# Editing a minibinder against a bacterial EVE domain

The binder covers a surface made mostly of loops on a bacterial EVE domain-containing protein, where aromatic side chains lie among acidic and basic ones. All structures and binding effects described here come from computation, and none is an experimental measurement.

Target sequence: MPWLMKTEPEEYGLDDLRTAGTGRWDGVRNYAARNHMRACQPGDRVLIYHSGKAPQIVGIAEIARAAYPDPAQFDPESAYYDPKSKPDDPRWVSVDLRYLSHLDEPVSLATLKGDERFQDLAILRQSRLSVAPVAQEHYDLIVALGTRRDR

Starting binder, 92 residues: ESLLEELKKAFAEYKELDTEIQESPEYEMEDLEGIPSVEELAKYYKKSVSYLKNNKDDPEKLKEAEDFLDILKDYIKYLKKVLEELRKRRNQ

Co-folded model of the target and the binder:
Amino acid sequence: MPWLMKTEPEEYGLDDLRTAGTGRWDGVRNYAARNHMRACQPGDRVLIYHSGKAPQIVGIAEIARAAYPDPAQFDPESAYYDPKSKPDDPRWVSVDLRYLSHLDEPVSLATLKGDERFQDLAILRQSRLSVAPVAQEHYDLIVALGTRRDR
Amino acid sequence: ESLLEELKKAFAEYKELDTEIQESPEYEMEDLEGIPSVEELAKYYKKSVSYLKNNKDDPEKLKEAEDFLDILKDYIKYLKKVLEELRKRRNQ
């Protein structure tokens, strides 16, 4: 099952993941997004979305490691610290992502919102939701949009 | 109380209110429309903490940290109103 994951490229973008090869995807503090993270399975494809001034899908990763506790929740010096989260029942999770590729051309949010085929892809309109499933049909269409300009 | 400790307290309060609202059974996504997520604020928080720790003599960076704290306090007031509204909704 494919996923879409949003990030601010200044914090951690697809270029950072490319340099690392495999990296931890952490700092998710939305309950719906956390629940989606828990459902990720190794090998699942992930569309990487850069938020900010130029919101767009920029490339593809895959899940390298299924959900495990996000260590930042236990660090009092972290912006993501949660004093009510307990090591034996942690609230927040991370996954590991493996870099696969950049798209030939990024697919802008405006392009996706203007295309009726993505009407049911609710994460495009949910600014606080950073992780959600993407139907295989939507994934294939997005990759096709990012791969070729003809037609 | 130092500006740094005020900032830490405010961000901790923001995170707690944000989580408590999301845990509410009555919560709907529209209740927080236009309100930044913890993830969105974390970058500004980290920058402000760094400014207060490492750039104490730079008045522009200190002002940026103070402005962020004021923004947090304004959002905290709004989050408290959202939580109060959710509690009323529960009792209806």

The binder meets this surface with its first two helices and the loop between them. Each trial edits the template, meaning the best design so far, and is compared with it. Residues belong to the binder unless marked as the target's.

## Thr19 to Ile and Lys43 to Val

What happens when helices 1 and 2 each gain a branched hydrophobic residue?

The predicted effect is positive, and this design becomes the template. Thr19 only grazes target Tyr31, Arg91 and Trp92, whereas Ile packs against Trp92. Val43 gives up the lysine's salt bridge to target Glu8 but still rests against Glu8 and Glu11. Better nonpolar packing may explain the gain, though neither edit is tested alone.

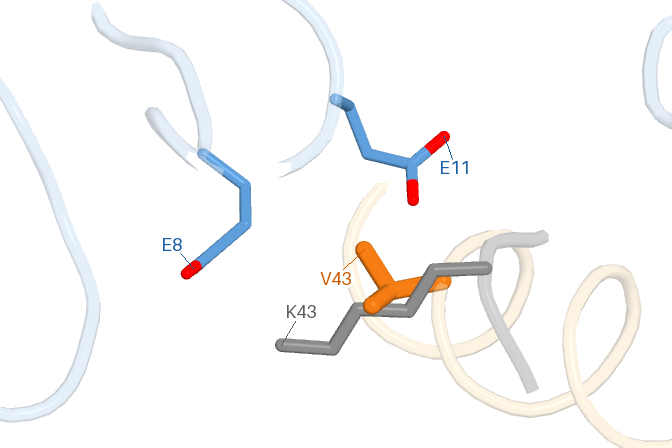
Lys43 to Val beside target Glu8 and Glu11, with the old side chain gray, the new one orange and target residues blue. Dashes in these pictures mark polar contacts in a single prediction; the text counts only contacts that most of the models share.

## Lys15 to Trp

How does a large aromatic ring fare in helix 1?

The predicted effect is strongly negative. Lys15 hydrogen-bonds to the backbone of target Ala79 and Tyr81. Trp trades those bonds for packing against target Arg29, Tyr80, Tyr81 and Asp82, while Gln22 and Val38 lose their contacts with Arg29. Bulk apparently cannot replace the lysine's bonds.

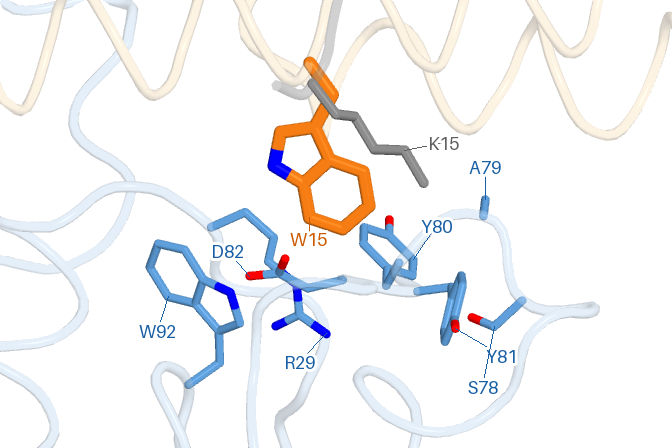
Lys15 to Trp, with target Arg29 and the stretch from Ser78 to Asp82.

## Ile71 to Lys

Does a new charge in helix 3 matter?

The predicted effect is neutral, so the template stays. Neither side chain makes steady contact with the target. Elsewhere, a salt bridge from Lys53 to target Glu77 disappears at no evident cost.

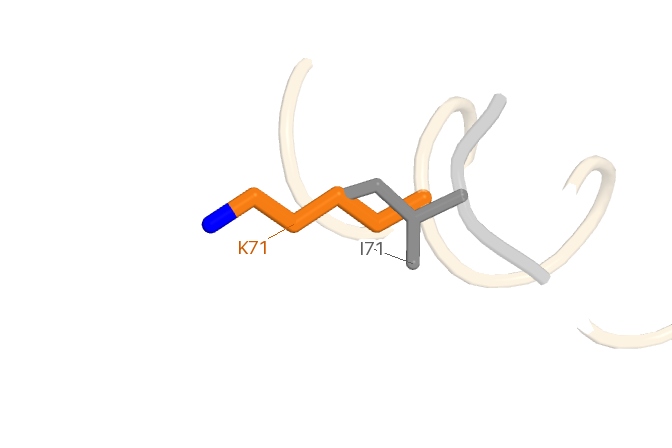
Ile71 to Lys, with no target residue near enough to show.

## Ser37 to Trp and Ala42 to Met

What follows from enlarging small residues in the loop and helix 2?

The pair has a large negative predicted effect. Trp37 lies against target Arg128, as Ser did, and Met42 adds target Ala79 to the alanine's contact with Tyr80. Phe11, however, loses Ala79. Crowding is plausible, but cannot be pinned on either edit.

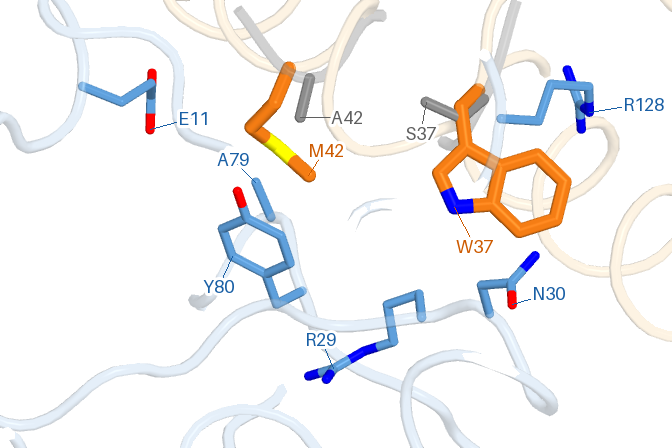
Ser37 to Trp and Ala42 to Met, with target residues including Ala79, Tyr80 and Arg128.

## Lys15 to Ser

What does a small polar residue do at this helix 1 position?

Its predicted effect is negative. Ser makes no steady target contact and is probably too short to reach the backbone groups that Lys15 binds.

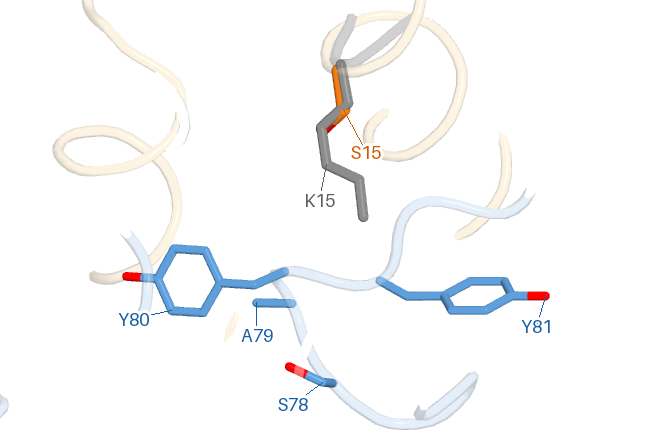
Lys15 to Ser beside target Ser78, Ala79, Tyr80 and Tyr81.

## Ile35 to Gln and Arg87 to Lys

How does the design respond to a polar loop residue and a swap of bases in helix 3?

The predicted effect is about nil, and neither edit is kept. Position 35 hydrogen-bonds to target Arg128 through its own backbone, which Gln does too. Position 87 has no steady target contact in either form.

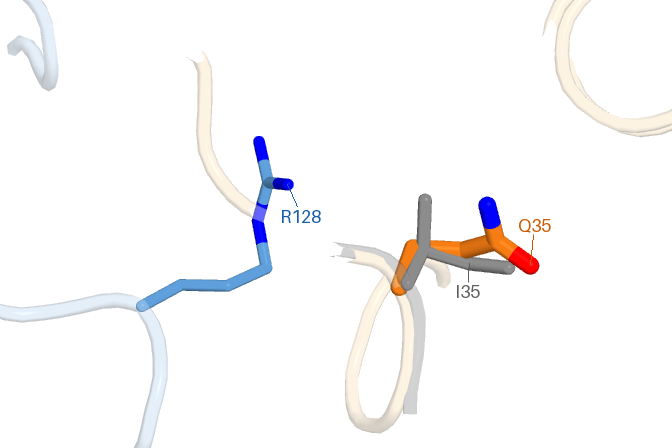
Ile35 to Gln beside target Arg128.

## Lys15 to Glu

What comes of reversing this charge in helix 1?

A strongly negative effect is predicted. Glu only brushes target Ala79, Tyr80 and Tyr81, and the backbone bonds vanish. Lysine can donate hydrogen bonds to carbonyl oxygens, which a carboxylate would tend to repel. All three replacements thus suggest a need for a long, positively charged donor.

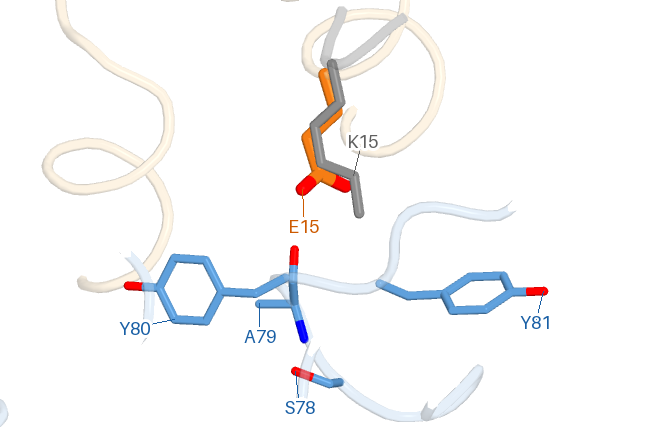
Lys15 to Glu beside target Ser78, Ala79, Tyr80 and Tyr81.

## Val38 to Ile

Does one extra carbon in helix 2 make a difference?

The predicted effect is positive, and Ile38 joins Ile19 and Val43 in the template. Both Val and Ile pack against target Arg29, so no new partner explains the gain. Ile may simply cover more of the arginine's nonpolar stem.

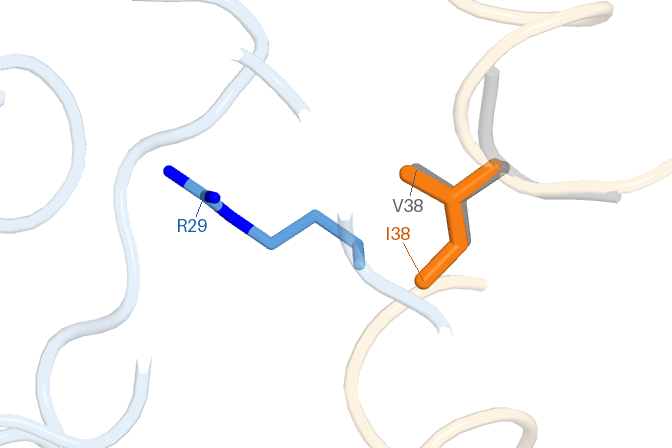
Val38 to Ile beside target Arg29.

## Phe11 to Asn

How does an amide compare with a ring in helix 1?

The edit has a negative predicted effect. Phe11 rests on target Ala79, which the smaller, polar Asn hardly reaches. The alanine's methyl group probably benefits from hydrophobic cover.

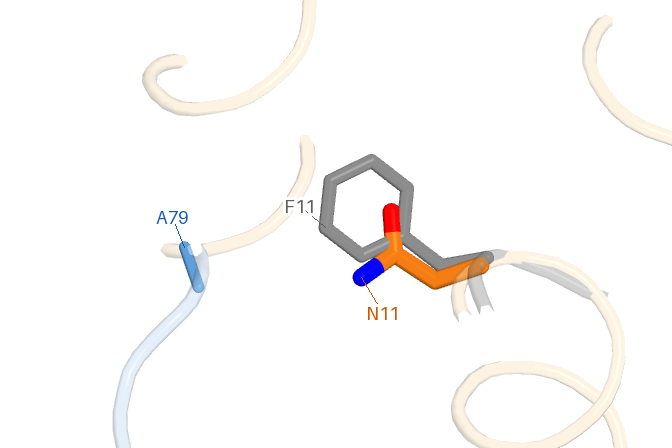
Phe11 to Asn beside target Ala79.

## Glu39 to Leu and Lys46 to Ile

What happens when two charged residues in helix 2 turn hydrophobic?

The predicted effect is negative and large. Glu39 packs against target Val28 and Arg29 and hydrogen-bonds to the Arg29 backbone, while Lys46 forms a salt bridge with target Glu11 and touches Ala79. Neither replacement keeps a steady contact, and the binder shifts on the target. The polar bonds may help position the helix, though their separate roles are unresolved.

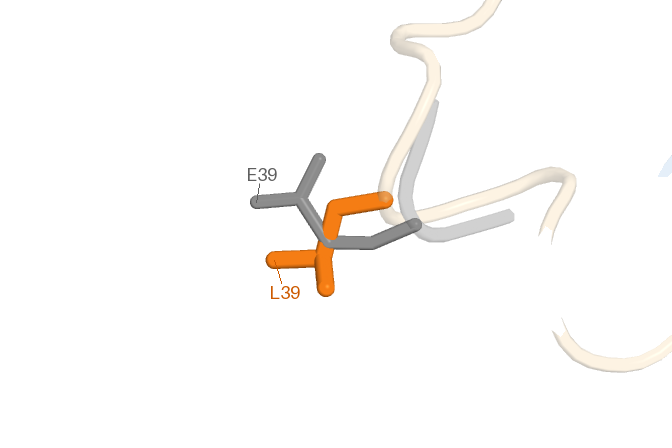
Glu39 to Leu, with the old binder laid onto the new pose and no target residue near enough to show.

## Ile35 to Val and Val43 to Phe

What about a smaller loop residue together with a ring in helix 2?

The predicted effect is neutral, leaving the template as it is. Val35 keeps the backbone bond to target Arg128. Phe43 adds target Glu10 to the valine's contacts with Glu8 and Glu11, but the pair gains nothing overall.

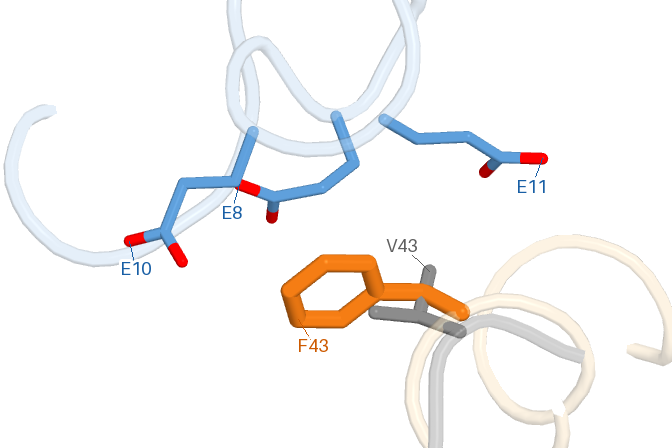
Val43 to Phe beside target Glu8, Glu10 and Glu11.

## Glu16 to Arg and Ser37 to Trp

How does a charge reversal in helix 1 combine with a bulky loop residue?

Together they have a negative predicted effect. Arg16 loses the glutamate's salt bridge to target Lys84, presumably because the charges are now alike. Trp37 reaches beyond target Arg128 to Lys6 and Ser130, while Glu39 stops packing against target Arg29. Both designs with Trp37 fall behind, but each carries another edit.

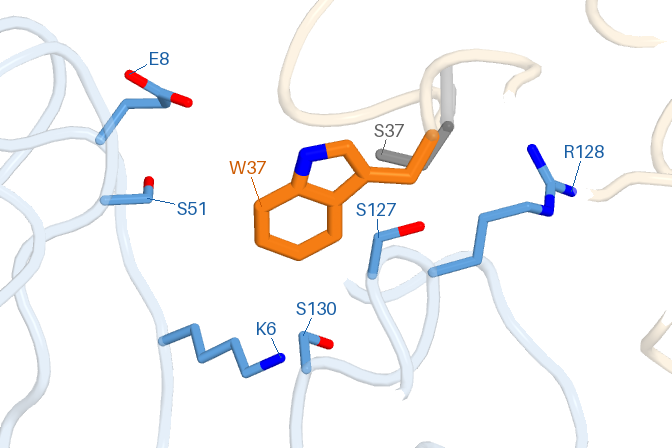
Ser37 to Trp, with target residues including Lys6, Arg128 and Ser130.

## Met29 to Glu

What does an acid do at this loop position?

No real change is predicted, and Met stays. Its packing against target Gln126 gives way to a hydrogen bond with the same residue, apparently an even trade.

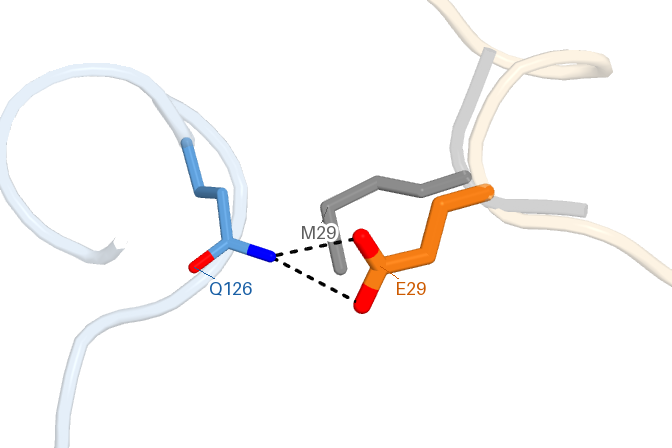
Met29 to Glu beside target Gln126.

## Glu23 to Gln and Lys46 to Gln

What follows when helices 1 and 2 each lose a charge?

The predicted effect is neutral, and the template is unchanged. Gln23 loses the salt bridge to target Arg91 but keeps its packing and hydrogen bond with target Tyr31. Gln46 still touches target Ala79 and replaces the salt bridge to Glu11 with a hydrogen bond. Polar contact seems sufficient at both sites.

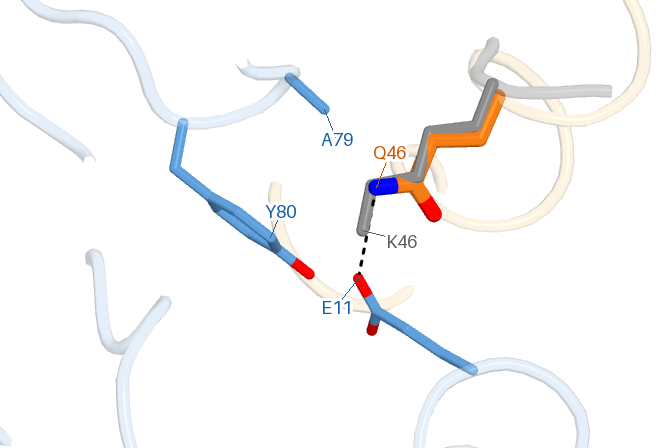
Lys46 to Gln beside target Glu11, Ala79 and Tyr80.

## Glu39 to Arg

How does a charge reversal fare in helix 2?

Its predicted effect is roughly neutral, so Glu is retained. Arg leaves target Val28 and Arg29 for a salt bridge with Glu8, hydrogen bonds to Thr7 and the Asp26 backbone, and packing against Gly27 and Tyr80. These new partners seem to compensate for the old ones.

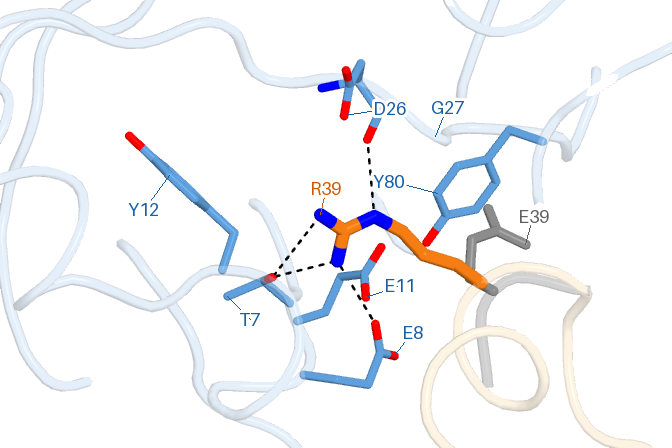
Glu39 to Arg, with target residues including Thr7, Glu8, Asp26, Gly27 and Tyr80.

## Gln22 to Tyr

What happens when an aromatic ring replaces this amide in helix 1?

The predicted effect is strongly negative. Gln22 hydrogen-bonds to the backbone of target Arg29 and Tyr31 and packs against Tyr31. Tyr instead bonds to and packs against target Asn30 and Arg128. An amide both donates and accepts hydrogen bonds, and its fit to this backbone appears hard to replace.

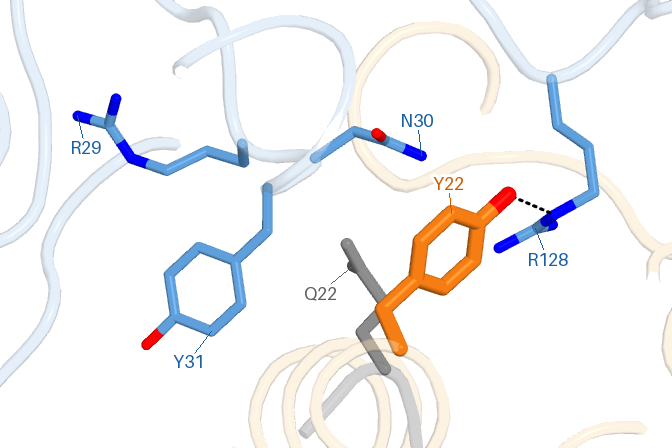
Gln22 to Tyr beside target Arg29, Asn30, Tyr31 and Arg128.

## The resulting design

The best design overall carries Thr19 to Ile, Val38 to Ile and Lys43 to Val. Its predicted binding improves on the start, and its interface is modelled with confidence.

Final binder: ESLLEELKKAFAEYKELDIEIQESPEYEMEDLEGIPSIEELAVYYKKSVSYLKNNKDDPEKLKEAEDFLDILKDYIKYLKKVLEELRKRRNQ

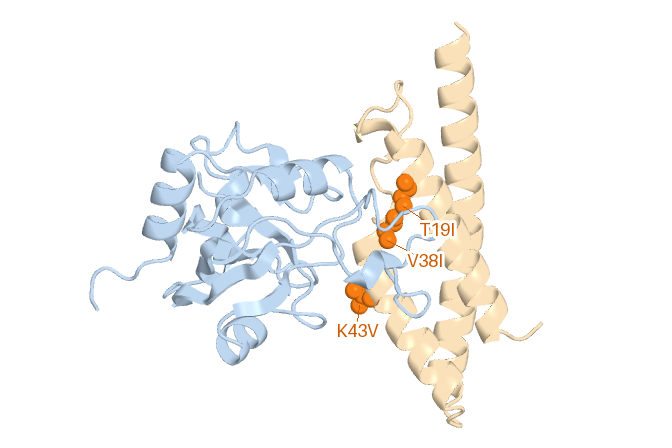
The final complex, with the target pale blue, the binder pale orange and side chains that differ from the start as orange spheres.

## What this target wants from a binder

The predictions favor keeping Lys15 and Gln22, which hydrogen-bond to the target's backbone, along with hydrophobic packing from Phe11 on target Ala79 and Ile38 on target Arg29. They also favor Ile19, against target Tyr31 and Trp92, paired with Val43.

Positions 23, 39 and 46 appear suited to long polar side chains, with some freedom of charge. Position 29 accepts Met or Glu, and position 35, which binds through its backbone, tolerates Ile, Gln or Val.

The predictions argue against aromatic rings at 15 and 22, Ser or Glu at 15, Asn at 11, and making 39 and 46 hydrophobic together. More tentatively, since the evidence comes from paired edits, they favor small residues at 37 and 42 and an acid at 16 facing target Lys84.